# Cystatin B and a nanobody: reading the interface

## The surface the binder covers

The nanobody covers a patch of cystatin B (stefin B), an intracellular inhibitor of cysteine proteases. The patch combines a charged helix end, a stretch of strand with exposed backbone, and a small greasy area between them. Most of the contact comes from the binder's long CDR3 loop, with help from CDR2. Each effect below is computed by a structure prediction model scoring the interface, as are the structures; nothing has been confirmed by experiment.

Target, cystatin B: MLCGGASAARPATEETQRIAEQVKAQLEEKEGKTFDVFTAVEFKTQVVAGTNYFIKVHVGNEEFLHLRVFKSLPHENEQLSLHSYQGSKTKHDELAYF

Starting binder: QVQLVESGGGSVQAGGSLRLSCAASGTTSSLRTMGWFRQAPGKEREGVAALYTGDGSTYYADSVKGRFTVSLDNAKNTVYLQMNSLKPEDTALYYCAADRFQLVAPLRPSNMDYWGQGTQVTVSA

Backbone model:
Amino acid sequence: MLCGGASAARPATEETQRIAEQVKAQLEEKEGKTFDVFTAVEFKTQVVAGTNYFIKVHVGNEEFLHLRVFKSLPHENEQLSLHSYQGSKTKHDELAYF
Amino acid sequence: QVQLVESGGGSVQAGGSLRLSCAASGTTSSLRTMGWFRQAPGKEREGVAALYTGDGSTYYADSVKGRFTVSLDNAKNTVYLQMNSLKPEDTALYYCAADRFQLVAPLRPSNMDYWGQGTQVTVSA
């Protein structure tokens, strides 16, 4: 599936998992719970003044989340922040920009 | 900067119906979860019904399934709670609430960032 100005979803890599882990605590704080399973399964990117990562994460029990993580530019130290997320997804929900 | 204003509360006999409305104003395009919560005297606030604004998915507390319906009018930025077959146990102060995330647990009160002032619902035996 091809989108103008955006990449198709790709299988998660070790780097994808590291990015997800860096924002896991922010998500856990917002939701008031811990996630014992937090496995990135696929992702998309979007180039802005930095990079937005849209990551599908498996959290166990056939539940998935979609995360939007902003990675700042190199001169801003490539800091990662959880911009937004969508809970209550299934494995079949396609990763989309949000 | 979101404001939520509830209306439609009142008194009704058991078996009756009421429709609550929650008008949202401010930066409403950022809201991803909206819903209804209630607090009876001496009890903790509990989730009643919620929806995701993006795809319309709805969630209900077990105690209200089949009797209550939550809906959204995007054009008016208004969330409704249609309450049918009301019981005395439904007597409570009903709050509208919203959040900018599509929450994992949308019926958990502590997860909601924006709250209305509440509207009283009283159901007589």

Numbering runs sequentially along each chain, so the binder's numbers follow no antibody scheme. On the target, Lys30 and Glu31 end the helix, Leu65 lies in the greasy area, and Ser84 to Ser88 run along the strand and into a loop. In the starting design, CDR2 residue Tyr52 hydrogen-bonds to Ser88. In CDR3, Asp99 and Asp113 form salt bridges with Lys30, Phe101 and Gln102 lie along the strand, and Val104, Ala105, Arg108 and Asn111 gather around Glu31.

## Around Glu31 and Leu65

Is the pair V104I and D113E, both in CDR3, tolerated by the starting design without loss of affinity?

Prediction: Yes, and affinity even improves, so this candidate becomes the best design so far. Val104 touches Glu31 and Leu65; Ile104 also reaches Leu27, Phe35 and Tyr85, and keeps its backbone hydrogen bond to Glu31. Glu113, however, loses the salt bridge Asp113 made with Lys30. The contacts pull both ways, and the pair cannot show which swap matters.

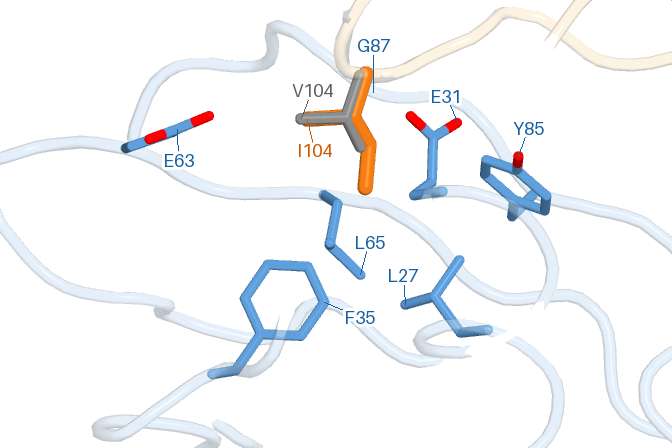
V104I beside target residues Glu31, Phe35, Leu65 and Tyr85, with the old side chain gray, the new one orange and the target's residues blue. In every panel, a dashed line is a polar contact in that particular model; the description keeps to bonds found in a majority of the models.

Assess whether I104Y together with R108H damages binding to the target.

Prediction: It does; binding suffers badly, and the best design so far stands. The model finds no placement it trusts, so the greasy contacts of Ile104 and the hydrogen bond from Arg108's side chain to the backbone of Glu31 can no longer be relied on. Histidine is shorter than arginine, which may matter, but the swaps came together.

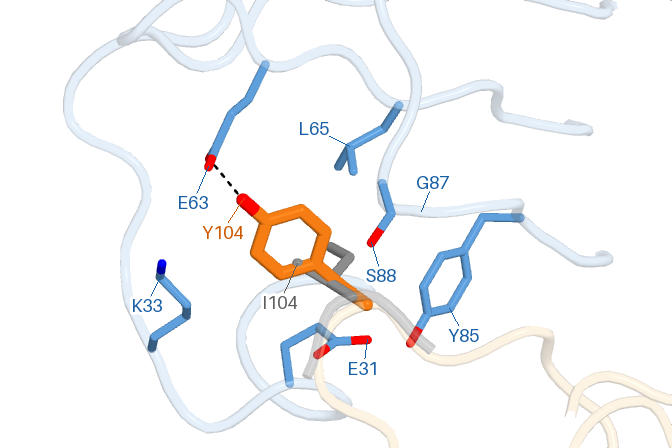
I104Y beside target residues Glu31, Lys33, Glu63 and Leu65.

## Along the strand from Ser84 to Gly87

I'd welcome your opinion on whether F101Y with A105N pushes the affinity of the binder up or down.

Prediction: Up, and the pair is carried forward. Yet the listed contacts hardly change: Tyr101 rests on Lys30, Ser84 and Tyr85 just as Phe101 did, and residue 105 still uses its backbone to hydrogen-bond Glu31. The contacts therefore don't explain the gain, or which swap brings it.

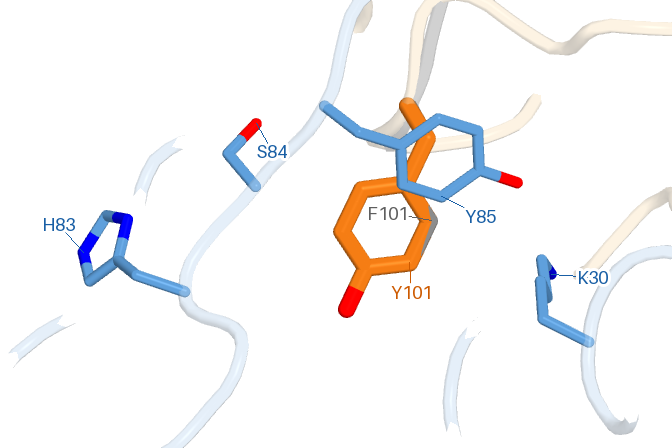
F101Y beside target residues Lys30, His83, Ser84 and Tyr85.

Should I expect Q102F and N111Q to boost binding?

Prediction: No, expect a steep decline; the best design so far is kept. Gln102 pairs backbone to backbone with Tyr85 and Gly87, and its side chain also hydrogen-bonds to Gly87's backbone. Asn111 holds Lys30 and Glu31. With both replaced, the predicted pose becomes unreliable. Phenylalanine has no polar group to replace glutamine's side-chain bond, a plausible cause, though N111Q may share the blame.

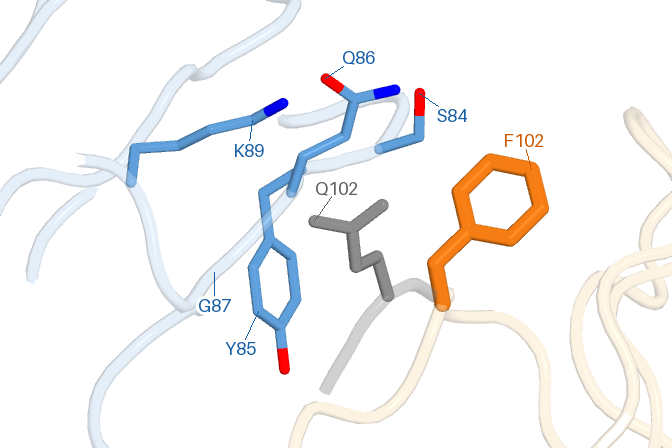
Q102F beside target residues Tyr85, Gln86 and Gly87.

Is the combination of Q102E and I104F tolerated without loss of affinity?

Prediction: No, affinity is lost, and the earlier design remains the reference. Glu102 still lies against Gln86 and pairs with Gly87 through its backbone, but the side-chain bond to Gly87 and the backbone pairing with Tyr85 disappear. Phe104 keeps its backbone bond to Glu31 and finds a broad set of neighbors, including Phe35 and Val59. Glutamate's negative charge may suit this strand less well than a neutral amide, but the pair leaves that unproven.

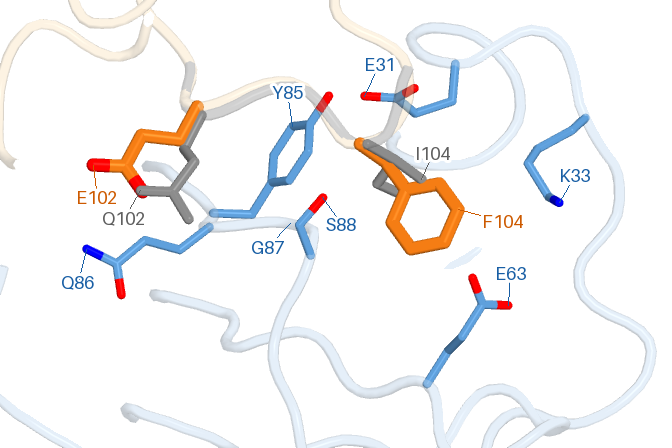
I104F and Q102E beside target residues Glu31, Glu63, Tyr85, Gln86 and Gly87.

## The Ser88 edge and the greasy area

Assess whether Y52K, a single swap in CDR2, damages binding to the target.

Prediction: It does; binding suffers severely, and the swap is dropped. Tyr52 both hydrogen-bonds to Ser88 and lies against it. With Lys52, the model no longer settles on a dependable pose. A likely reason is that lysine replaces a broad aromatic ring with a flexible, charged chain.

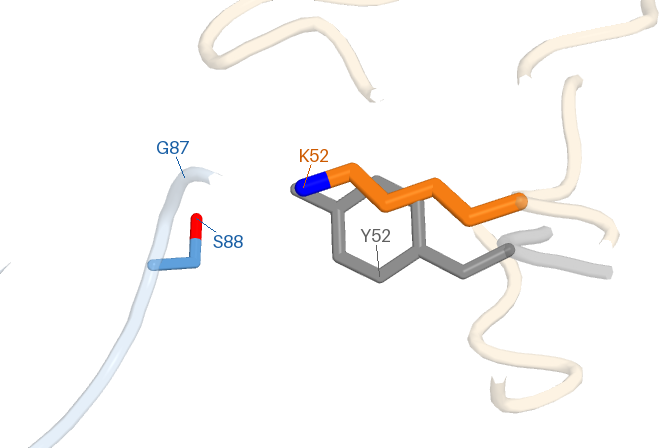
Y52K beside target residues Gly87 and Ser88.

I'd welcome your opinion on whether I104V pushes the affinity of the binder up or down.

Prediction: Neither direction, it seems; the best design so far keeps its Ile104. Val104 gives up contact with Leu27, Phe35 and Tyr85 but retains Glu31, Leu65 and the backbone hydrogen bond. Both side chains are greasy, and the smaller one appears to suffice here. Isoleucine alone is thus not clearly the source of the first candidate's gain.

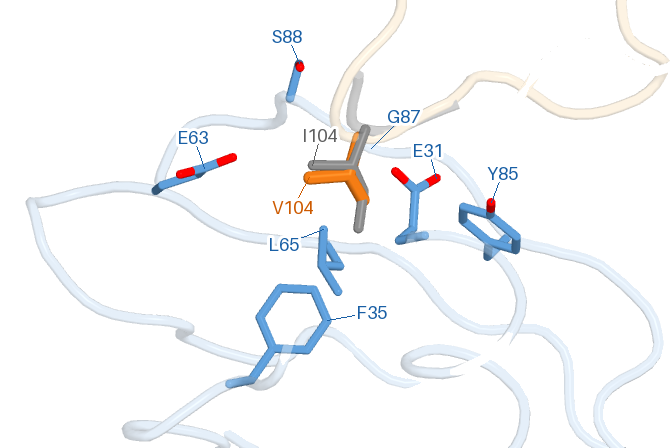
I104V beside target residues Glu31, Phe35, Leu65 and Tyr85.

Should I expect I104Y, this time on its own, to boost binding?

Prediction: No, expect no real change, and Ile104 stays. Tyr104 keeps the backbone bond to Glu31, touches Phe35 and Leu65, and adds a hydrogen bond to Glu63, while Gln102 loses its backbone pairing with Tyr85. Gains and losses may roughly cancel. This casts suspicion on R108H in the earlier pair, although the two candidates were built on different designs.

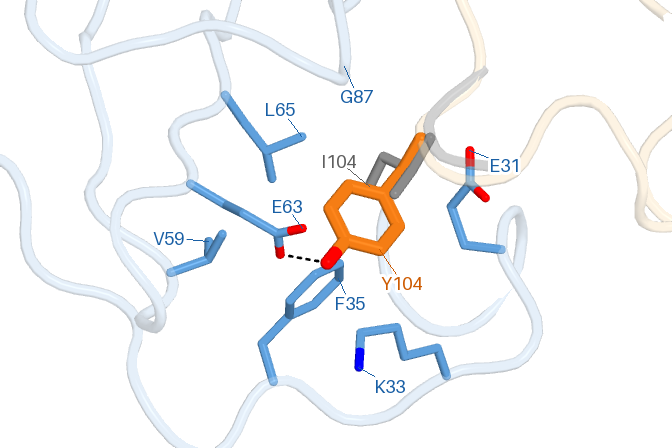
I104Y beside target residues Glu31, Phe35, Glu63 and Leu65.

## Lys30, Glu31 and their partners

Is D99W combined with N111Y tolerated without loss of affinity?

Prediction: No, affinity falls sharply, and neither swap is kept. Asp99 forms a salt bridge with Lys30, and Asn111 hydrogen-bonds to Lys30 and Glu31. The variant has no trustworthy pose. Tryptophan cannot supply the negative charge that faces Lys30, which probably hurts, but N111Y may contribute too.

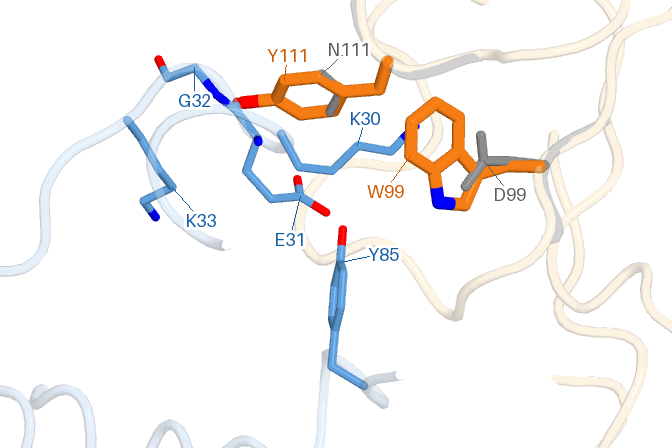
N111Y and D99W, laid onto the earlier design's pose, beside target residues Lys30, Glu31 and Lys33.

Assess whether Y101E plus L103N damages binding to the target.

Prediction: It does; binding is much weaker, and the best design so far is unchanged. Tyr101 lies across Lys30, Ser84 and Tyr85, while Leu103 makes only light contact nearby. Neither replacement is placed with confidence. A charge at 101 or a polar group in place of greasy Leu103 could be responsible; the pair cannot say which.

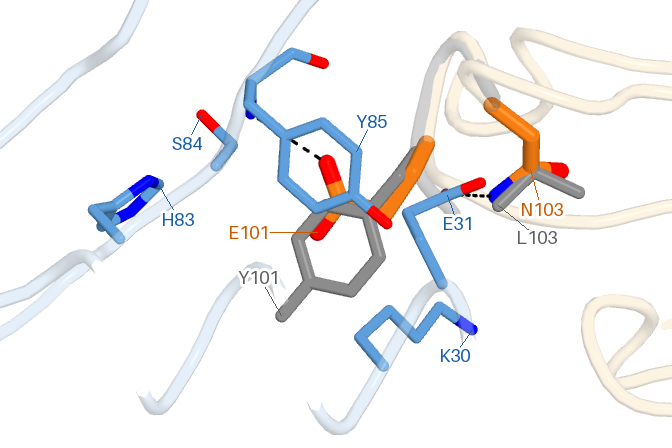
Y101E and L103N beside target residues Lys30, Glu31, Ser84 and Tyr85.

I'd welcome your opinion on whether D99G with N105R pushes the affinity of the binder up or down.

Prediction: Down, and a long way, so both swaps are left behind. Glycine has no side chain with which to keep Asp99's salt bridge to Lys30, a likely part of the problem. Asn105 touches Glu31 through its backbone, and whether Arg105 adds to the harm can't be told from this uncertain pose.

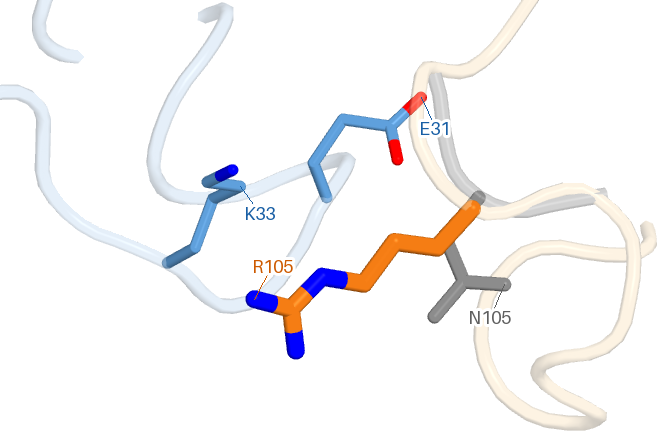
N105R, laid onto the earlier design's pose, beside target residues Glu31 and Lys33.

Should I expect Y52F and D99I to boost binding?

Prediction: No, expect a marked decline; the reference design holds. Phe52 keeps the ring but lacks the hydroxyl of Tyr52, which bonds to Ser88, and Ile99 lacks the charge that pairs with Lys30. Either loss could unsettle the predicted pose, and the candidate does not separate them.

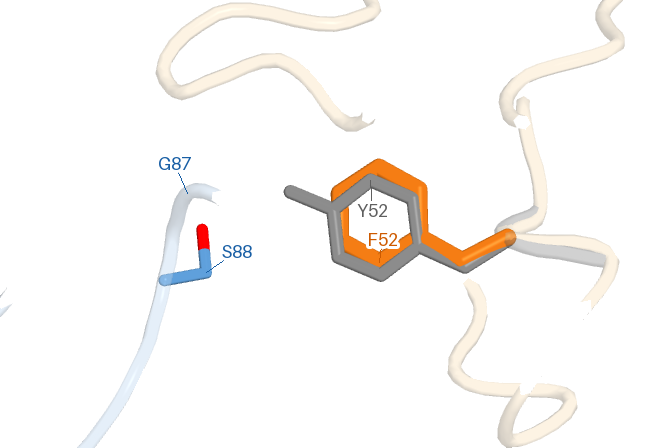
Y52F, laid onto the earlier design's pose, beside target residues Gly87 and Ser88.

Is the double swap D99L and N111L tolerated without loss of affinity?

Prediction: No, much affinity is lost, and the best design so far remains in place. Two polar partners of the Lys30 and Glu31 corner become greasy, and the model cannot dock the result convincingly. Leucine offers neither a charge for Lys30 nor a polar side chain for Glu31, which fits the drop without dividing the blame.

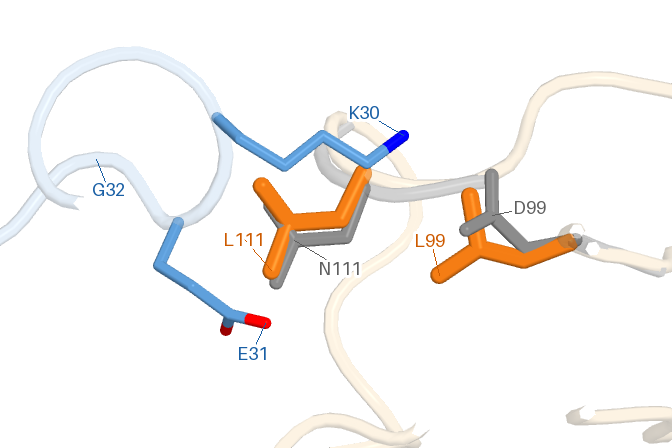
N111L and D99L, laid onto the earlier design's pose, beside target residues Lys30, Glu31 and Gly32.

Assess whether Q102S alongside N105G damages binding to the target.

Prediction: It does; binding suffers heavily, and the pair is discarded. Serine is polar but much shorter than glutamine, so it may fail to reach Gly87's backbone as Gln102 does. Asn105 contacts Glu31 only through its backbone, so the role of N105G is unclear, and the variant's own pose is too uncertain to help.

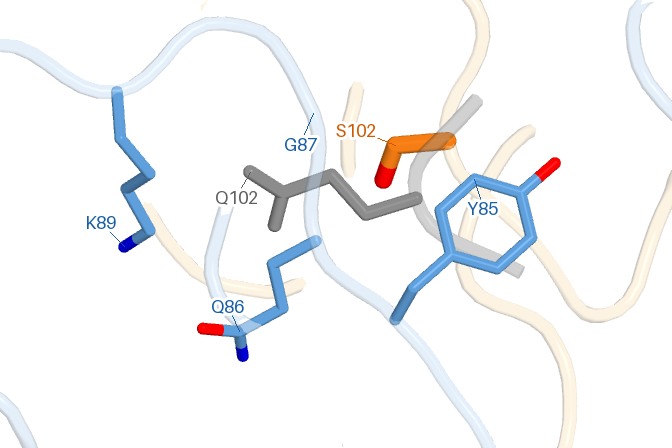
Q102S, laid onto the earlier design's pose, beside target residues Tyr85, Gln86 and Gly87.

## Ser88, Glu31 and Tyr85 revisited

I'd welcome your opinion on whether Y52H with N105R pushes the affinity of the binder up or down.

Prediction: Down, so the earlier design is retained. His52 only grazes Gly87 and Ser88, although the binder's Tyr59 picks up a hydrogen bond to Ser88. Arg105 keeps the backbone bond to Glu31 and adds side-chain bonds to the backbone of Glu31 and Gly32. The weaker contact at 52 may outweigh these gains, but the pair cannot prove it.

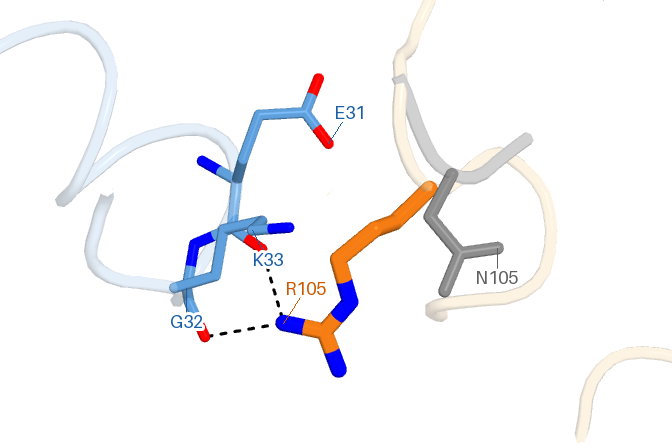
N105R beside target residues Glu31, Gly32 and Lys33.

Should I expect Y101N, made alone, to boost binding?

Prediction: Yes, a large boost is likely, and Asn101 enters the best design so far. Tyr101 rests on Lys30, Ser84 and Tyr85. Asn101 gives up Lys30 but keeps the other two, and its side chain gains a hydrogen bond to Tyr85's backbone. Ile104 loses its touch on Leu27 and Tyr85. A compact, polar amide seems to suit this exposed backbone better than a bulky ring.

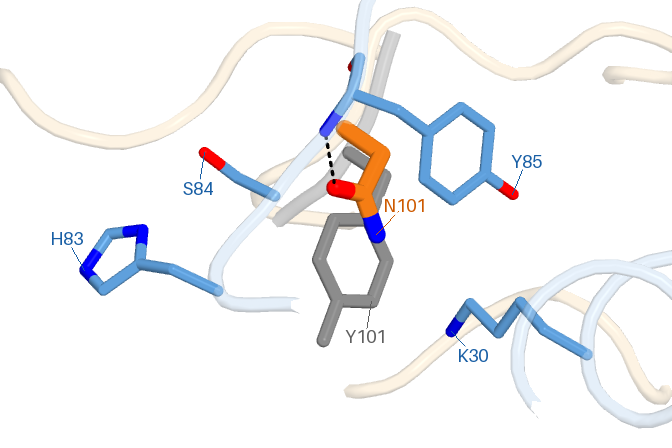
Y101N beside target residues Lys30, Ser84 and Tyr85.

Is L103Y tolerated without loss of affinity?

Prediction: No, affinity is lost, and Leu103 stays. Tyr103 sits more firmly against Glu31 and Tyr85 than Leu103 did, and Arg100 gains a hydrogen bond to His83. But Asp99 loses its salt bridge with Lys30, and Asn111 loses its hydrogen bonds to Lys30 and Glu31. The larger side chain probably disturbs its neighbors.

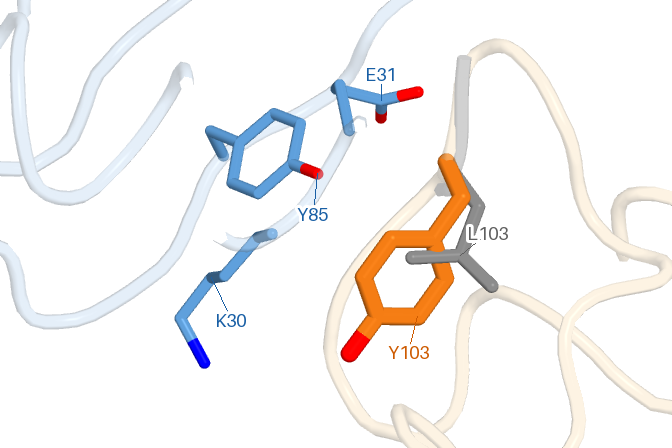
L103Y beside target residues Lys30, Glu31 and Tyr85.

## The design that results

The overall best is the candidate that gained Asn101. It differs from the start by F101N, V104I, A105N and D113E, and is predicted to bind far better.

Final binder: QVQLVESGGGSVQAGGSLRLSCAASGTTSSLRTMGWFRQAPGKEREGVAALYTGDGSTYYADSVKGRFTVSLDNAKNTVYLQMNSLKPEDTALYYCAADRNQLINPLRPSNMEYWGQGTQVTVSA

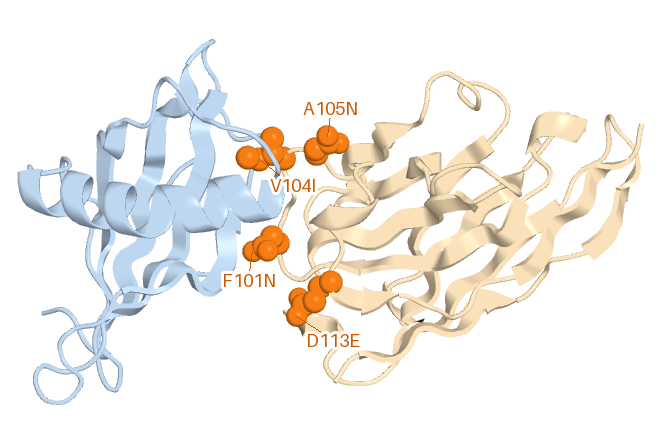
The whole final complex, with the target pale blue, the binder pale orange and the side chains that differ from the start shown as orange spheres.

## What this target wants from a binder

The predictions favor a polar, well-matched CDR3 supported by one aromatic residue in CDR2. Position 52 favors tyrosine: lysine alone is costly, while phenylalanine and histidine appear only in losing pairs. Position 99 favors aspartate facing Lys30. Every replacement tried there does far worse, though always alongside another swap.

Along the strand, position 101 favors a small polar asparagine, by a wide margin over tyrosine. Position 102 favors glutamine, whose side chain and backbone both engage the strand; phenylalanine, glutamate and serine all lose, but never alone. Position 103 favors leucine over the bulkier tyrosine.

Position 104 is forgiving: valine, isoleucine and tyrosine score about alike on their own, each keeping the backbone bond to Glu31. Asparagine at 111 looks worth keeping for Lys30 and Glu31, as does Arg108 near Glu31, though neither was tested alone. At 105, asparagine arrived with a winning pair, but its own share is unknown. At 113, glutamate is accepted even without the salt bridge to Lys30.

What to avoid, then, is removing the charge opposite Lys30, putting greasy or short side chains where Gln102 meets the strand, and adding bulk at 103. More contacts do not guarantee a better prediction: what a swap does to its neighbors counts as well.